Substitutions in a minibinder against a TACK group exosome protein

The target is an exosome protein from the TACK group, or possibly one domain of it.

Target sequence: MIKGSFQINVEMSFFVHATEDKQKLFDKIKLIFNLSSETFKENVFEGHYGNPIIKYTIYLKGSLAKHVLKLIFKNLDPVDKNLLLESIEKRIDEHKNLYLRVEKSGLFKNFFKLDGSNVIHFKLSPKNKNVKNVKDFYKNFIMELEQE

Starting binder sequence: LEELKRAYQALWDSQMKILQSGFFEDEDDELEFIQYMLEQEKIFSDVIKEAEASPESEYARIINEYLDAFVSVFRKAVKLVEEVAERQ

The two are predicted to dock like this:
């Protein structure tokens, strides 16, 4: 029985600049999204001049994916949310993935904005790839989460 | 030489802003951009290391002689990269 299975898988990713307080960001992500250190995959691209490029990736399924998305959409700037819903097809690729860019600063304000200069990148994928109207699928999902 | 280092660091920081803004949806394009950044850094690092290791060398003399031109190129590149970052 698959009752309670969340219909969307989430990949979060972000880059950390050397001037950022990495540990403060990690602690906030773990606290706000109820995640453990084991969920963070680190990719370090080591440079030759002391400038590492560091990318973190987090893969979420089930209740964790639902929790993270619920928190984001319930606290999303209403203007940004309306813009997202009006043009959601522009953010969906040919593989039915929905892309969102959420400003990191929202973690510290508990108020999220989209499409800033320093973001957490979200790739949402339907668990069932056979969804027919992916636009309506995501729109209905977003509206349902914000009602809870 | 320090001015040249600062100009290159500004270029690197601008390229990092592109990555941090989530500009790339395609992971292969993102990786290509990262590889480009790293290859250019290696070239710059090698140039600076050689100039610092042999400050009386012909190599160091040339870098210092054309310092303003090198700095100007990096500053122009920063402006182009920042325009890309701001347009998404």
């Amino acid at each position: 029985m698959i009752k309670g299975s969340f219909q969307i898988n989430v990949e979060m990713s972000f880059f950390v600049h050397a001037t950022e307080d990495k540990q403060k960001l990690f602690d906030k992500i773990k606290l706000i999204f109820n995640l453990s250190s084991e969920t963070f995959k680190e990719n370090v691209f080591e440079g030759h001049y002391g400038n590492p490029i560091i990318k973190y990736t987090i893969y979420l399924k089930g209740s964790l994916a639902k929790h993270v998305l619920k928190l984001i959409f319930k606290n999303l700037d209403p203007v940004d949310k309306n813009l997202l819903l009006e043009s959601i097809e522009k953010r969906i690729d040919e593989h039915k993935n929905l892309y969102l860019r959420v400003e990191k600063s929202g973690l510290f304000k508990n108020f999220f904005k989209l499409d800033g200069s320093n973001v957490i990148h979200f790739k949402l994928s339907p668990k069932n790839k056979n969804v027919k109207n992916v636009k309506d699928f995501y729109k209905n999902f977003i509206m349902e989460l914000e009602q809870e | 030489l320090e001015e040249l280092k600062r100009a290159y660091q500004a270029l690197w920081d601008s390229q990092m802003k592109i990555l941090q803004s989530g500009f790339f949806e395609d992971e292969d394009d993102e990786l290509e951009f990262i590889q480009y950044m790293l290859e250019q850094e290696k070239i710059f690092s090698d140039v600076i290391k050689e100039a610092e290791a042999s400050p009386e060398s012909e190599y160091a003399r040339i870098i210092n002689e054309y310092l303003d031109a090198f700095v100007s190129v990096f500053r122009k590149a920063v402006k182009l990269v920042e325009e890309v970052a701001e347009r998404q």

All structures and effects on binding described here are computational predictions, not measurements.

1. E41R gives a far poorer predicted binder than the starting design. Binder E41, in helix 2, lies against the target's G47–Y49 loop segment and hydrogen bonds to the backbone of H48, Y49 and N51. With arginine, the complex cannot be placed reliably. A long hydrogen-bond donor probably cannot replace a carboxylate that accepts bonds from this loop. The starting design remains the incumbent.

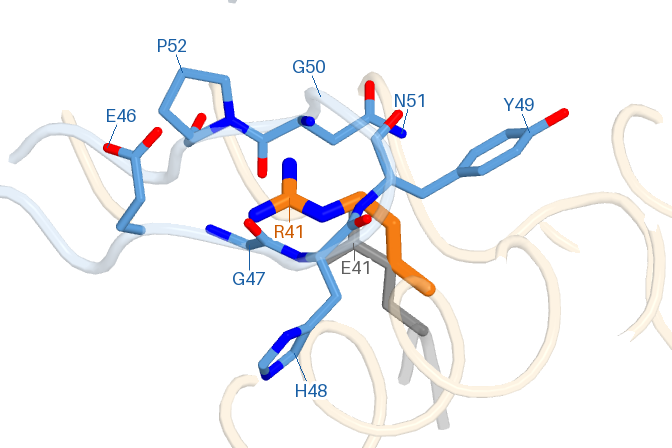
E41R overlaid on the earlier pose beside target E46–P52, with the old side chain gray, the new one orange and target residues blue. In every panel, a dashed line is a polar contact in that particular model; a bond that most other predictions lack is treated as absent in the text.

2. D13T/L19D is computed to be strongly unfavorable and is discarded. In helix 1 of the incumbent, D13 hydrogen bonds to target H17, and L19 rests on target F15. The variant has no dependable binding geometry. Placing a charge against an aromatic ring is a plausible cause, but the two substitutions cannot be separated here.

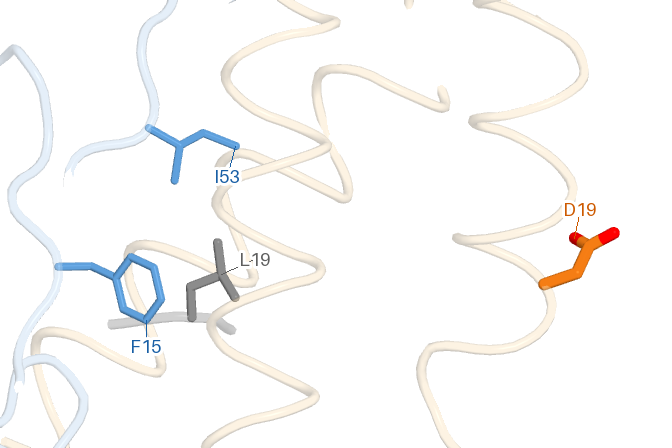
L19D overlaid on the earlier pose, with target F15 and I53.

3. With Q20M/I34F, the design is a poorer predicted binder, and neither substitution is kept. Binder Q20 hydrogen bonds to target E20, N118 and the backbone of F15. Methionine gives up these bonds, lying against target H17 and N118 while preserving the main-chain bond to V119. Binder F34 still meets target F45 and I53 but loses the contact that isoleucine makes with F15. Either the lost polar bonds or the bulkier ring could be responsible.

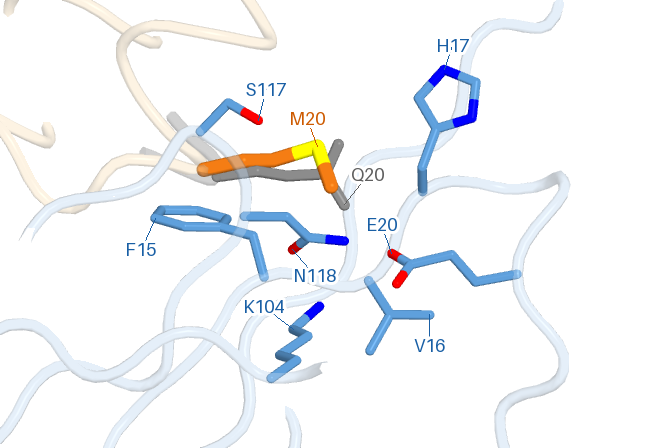
Q20M with target F15, V16, H17, E20, K104, S117 and N118.

4. S45I leaves predicted binding essentially unchanged. Binder S45, in helix 2, touches target Y49, and isoleucine extends the contact to H48. Elsewhere, binder Q20 loses its hydrogen bond to target N118, and binder L38 parts from target I53. The extra nonpolar surface brings no net benefit, so serine stays.

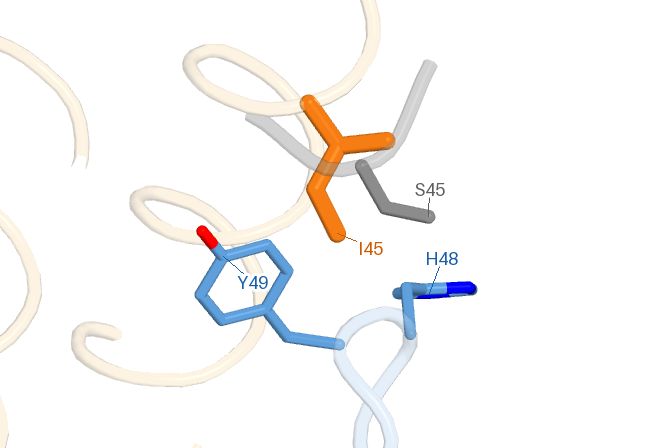
S45I beside target H48 and Y49.

5. L19Y on its own is computed to be highly unfavorable. The incumbent's leucine sits against target F15, whereas the tyrosine variant yields no trustworthy arrangement of the two chains. Although aromatic rings often pair well, this site appears to suit a compact aliphatic group better than a large ring with a hydroxyl. Leucine is retained.

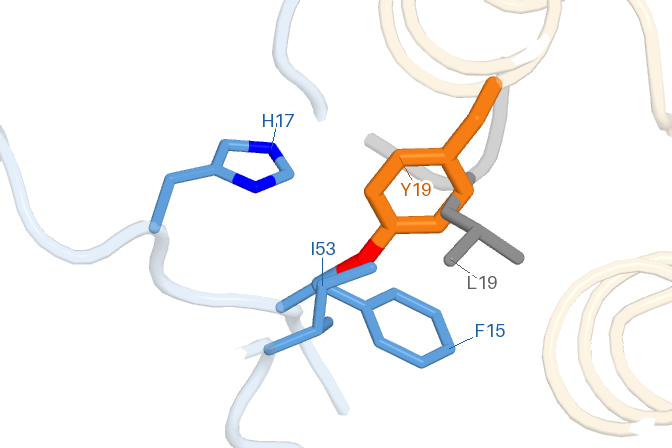
L19Y with target F15, H17 and I53.

6. K17L/L19W produces a much poorer predicted binder and is set aside. Binder K17 only grazes target S117, while binder L19 supplies the contact with target F15. Again the docking is too uncertain to assign new contacts. Given the result with tyrosine, the bulky tryptophan is the likelier cause, although K17L is not tested alone.

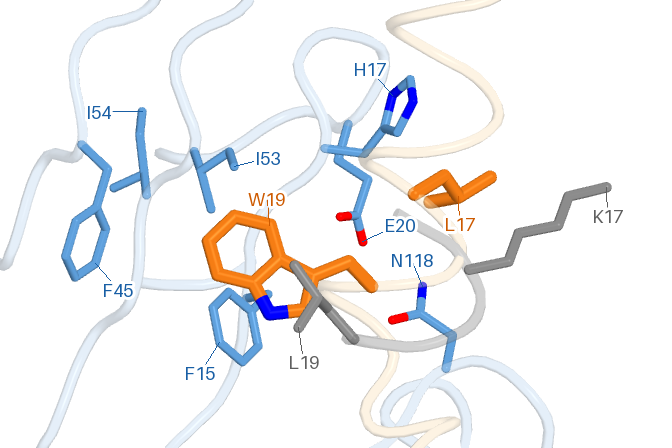
L19W and K17L overlaid on the earlier pose, with target F15, H17, E20, F45, I53, I54 and N118.

7. M16S is computed to be roughly neutral. Binder M16 reaches from helix 1 to target H17 and I53, and serine makes no lasting contact with the target. Its binder neighbors may compensate, since L19 now reaches target I53 and Q20 lies against target H17, though Q20 also loses its bonds to target E20 and N118. Methionine seems dispensable, but the incumbent stands.

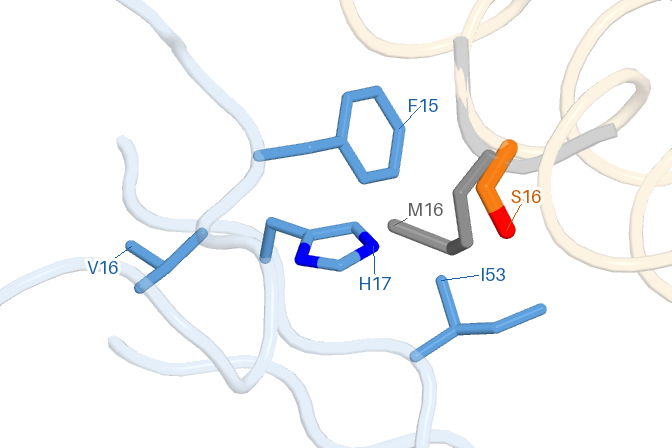
M16S with target F15, V16, H17 and I53.

8. For K5Y, the predicted binding is about that of the incumbent. Lysine, early in binder helix 1, hardly reaches target Y49, whereas tyrosine settles against it. Binder G22 and E25 also gain a backbone hydrogen bond and a salt bridge, respectively, to target R101. The contacts do not explain why these additions yield no gain, and the substitution is not adopted.

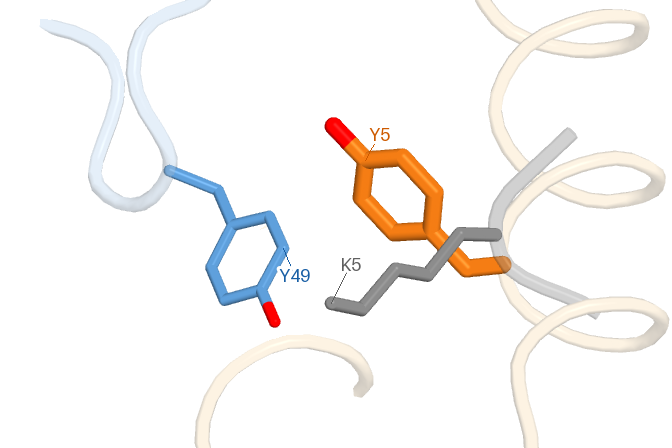
K5Y beside target Y49.

9. E41P/Q88S is computed to be very unfavorable and is dropped. Binder P41 keeps none of the glutamate's hold on the target's G47–N51 loop, and S88, at the binder's C-terminus, loses the glutamine's hydrogen bond to target R101. Proline has no side-chain acceptor and tends to distort helices. Together with design 1, this points to position 41, without excluding a contribution from Q88S.

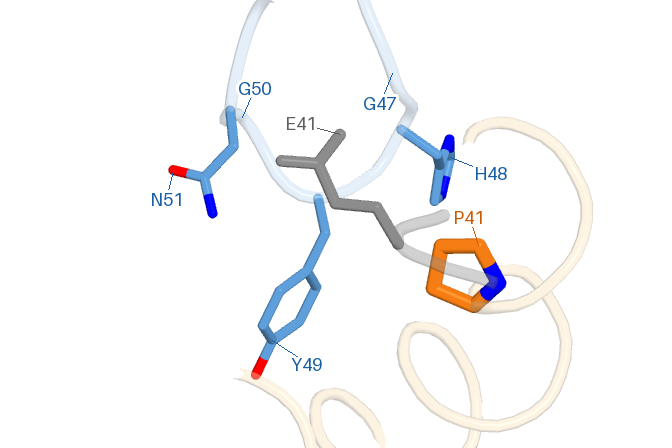
E41P against target G47–N51.

10. E41D gives a better predicted binder and becomes the incumbent. Aspartate preserves the contacts with target G47, H48 and Y49, and its hydrogen bonds go to the backbone of H48, Y49 and G50, where glutamate reached N51 instead of G50. Binder K5 and Y8 now meet target Y49, and binder W12 meets target G50. The same carboxylate on a shorter side chain may let the loop nestle closer to both helices.

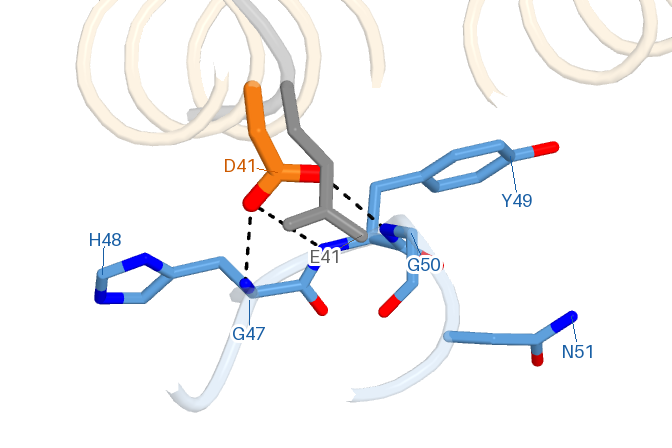
E41D against target G47–N51.

11. D13R/L31Y makes no appreciable difference to predicted binding. In the new incumbent, binder D13 only brushes target H17 and N51, and arginine finds no stable partner. Tyrosine at binder position 31, in helix 2, lies on target F45 as leucine does. Both positions appear permissive, and neither substitution is carried forward.

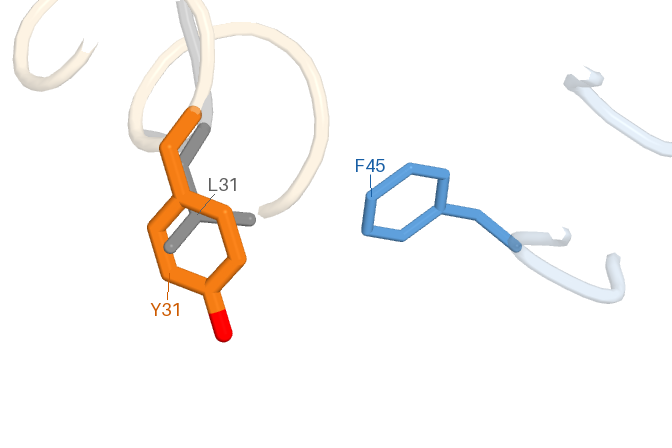
L31Y beside target F45.

12. With E25V/D41N, the computed effect is close to neutral, and the incumbent is retained. Valine in the binder's connecting loop keeps the contact with target Y99 but forfeits the E25 salt bridge to target R101. Binder N41 still hydrogen bonds to the backbone of target H48 and Y49, though not G50. This suggests that a short hydrogen-bond acceptor matters more at position 41 than the charge itself, and that the R101 salt bridge is expendable.

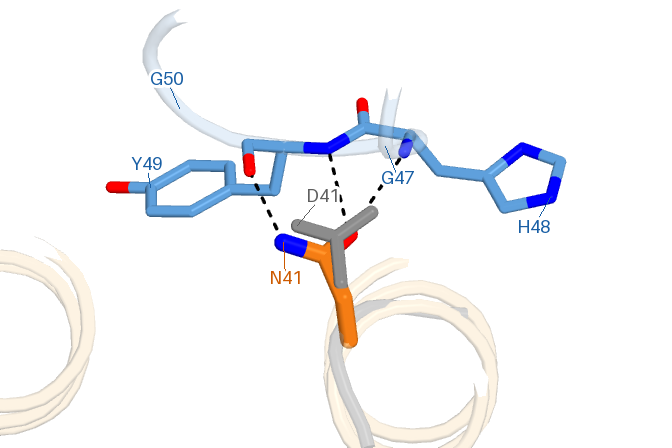
D41N against target G47–G50.

13. E25N/E30L is a far poorer predicted binder than the incumbent and is not kept. Binder N25 stays against target Y99, adding a backbone hydrogen bond, but has no salt bridge to R101. In helix 2, binder L30 keeps the contact with target F15 but cannot pair with K55 as glutamate does. The main-chain bond between binder S21 and target S117 also disappears. Since design 12 tolerates losing the R101 pairing, the K55 pairing is the stronger suspect, although losing both may compound the cost.

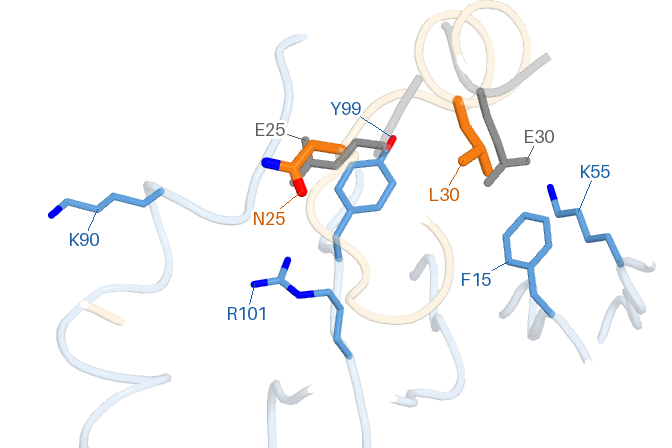
E25N and E30L with target F15, K55, K90, Y99 and R101.

14. D13K is computed to be neither favorable nor unfavorable. The aspartate's marginal contact with target H17 and N51 gives way to a lysine with no persistent contact. As in design 11, binder Q20 loses its bonds to target E20 and N118 without evident cost. The target seems indifferent to charge reversal at binder position 13, and aspartate stays.

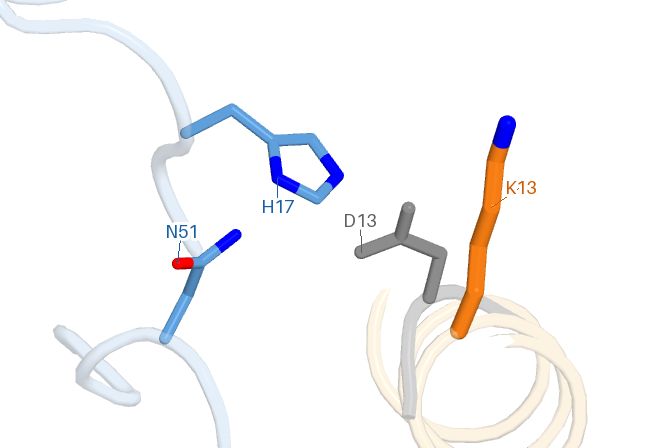
D13K near target H17 and N51.

15. E30L/I34M is computed to be unfavorable, so the incumbent stands. Binder M34 touches the same target residues as isoleucine, namely F15, F45 and I53, while binder L30 again lacks the salt bridge to target K55. The recurrence of E30L in poorer designs supports a role for that charge pair. It remains an inference, because E30L is never tested alone and methionine may fit differently despite having the same partners.

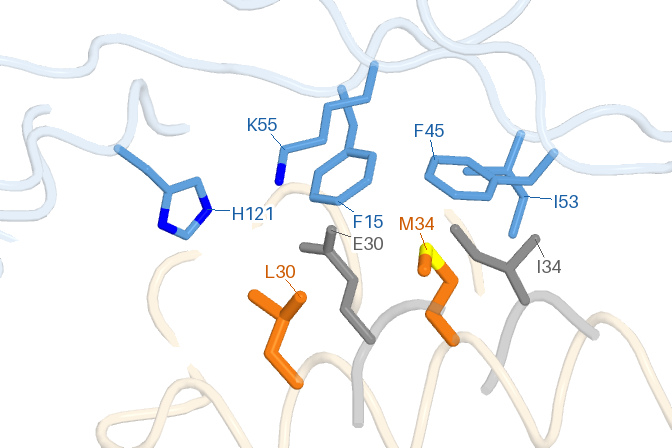
I34M and E30L with target F15, F45, I53, K55 and H121.

16. I34V yields a predicted binder on a par with the incumbent. Shorter by a methyl group, binder V34 still meets target F45 and I53 but no longer reaches F15. A branched aliphatic residue of either size appears adequate for this hydrophobic patch, and isoleucine is retained.

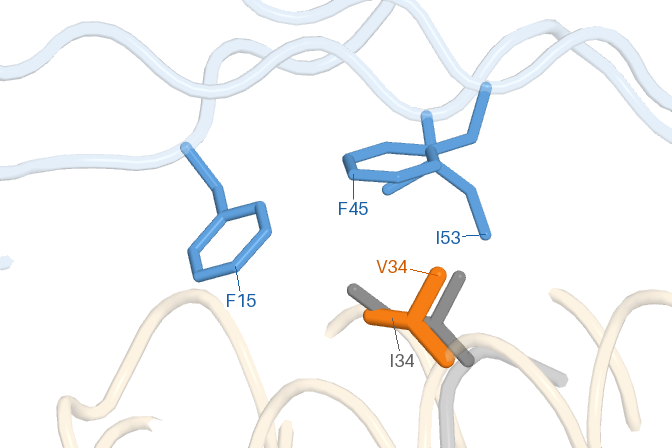
I34V with target F15, F45 and I53.

17. M16F/F44H is computed to be favorable, and both substitutions enter the incumbent. Binder F16 keeps the methionine's contacts with target H17 and I53 and adds F15 and V16. Binder H44 lies against target Y49, as phenylalanine did. Nearby, binder S45 and I48 gain contact with target Y49 and binder Q9 bonds to target N51, while binder K5 and W12 lose some loop contacts. Broader coverage by the F16 ring is a plausible explanation, but neither substitution is isolated.

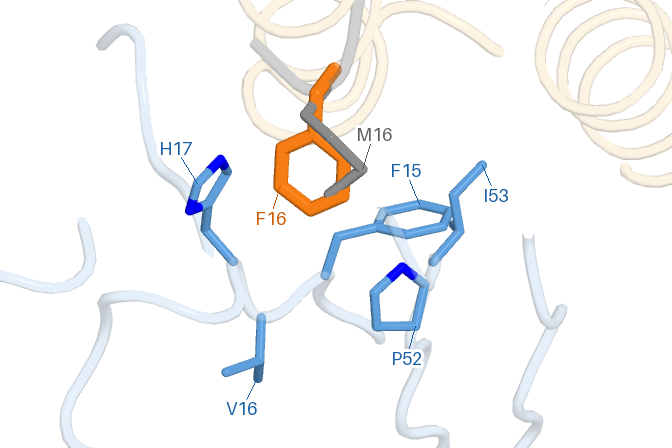
M16F with target F15, V16, H17, P52 and I53.

The best design overall is design 17, which carries M16F/E41D/F44H. It is a far better predicted binder than the starting design, and its interface is modelled with confidence.

Final binder sequence: LEELKRAYQALWDSQFKILQSGFFEDEDDELEFIQYMLEQDKIHSDVIKEAEASPESEYARIINEYLDAFVSVFRKAVKLVEEVAERQ

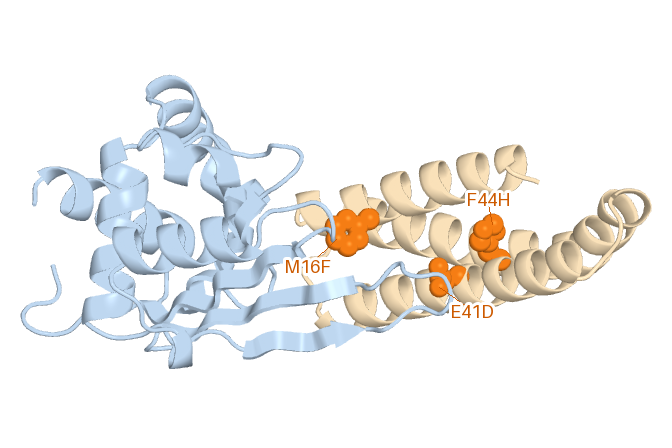
The whole final complex, with the target pale blue, the binder pale orange and side chains that differ from the start shown as orange spheres.

The predictions favor a binder that grips the target's G47–N51 loop and covers the hydrophobic strand residues F15, F45 and I53. At the loop, binder position 41 calls for a short hydrogen-bond acceptor. Aspartate improves on glutamate and asparagine appears tolerated, whereas arginine and probably proline should be avoided. Binder Y8, H44, S45 and I48 surround target Y49, but enlarging position 5 or 45 brings no predicted gain.

Over the strands, the predictions favor leucine at binder position 19, where designs with an aromatic ring or a carboxylate fare far worse, and isoleucine or valine at position 34. Phenylalanine at position 16 is favored in combination with H44, although serine is tolerated there. Binder W12 and M37 add further cover for target I53.

Around this core, the predictions favor keeping an acidic residue at binder position 30, opposite target K55. Binder Q20 and S21 form main-chain bonds to target V119 and S117, and glutamine is the safer choice at position 20, though its side-chain bonds come and go with little effect. Binder positions 13 and 31 and the salt bridge from binder E25 to target R101 appear to leave more room for variation.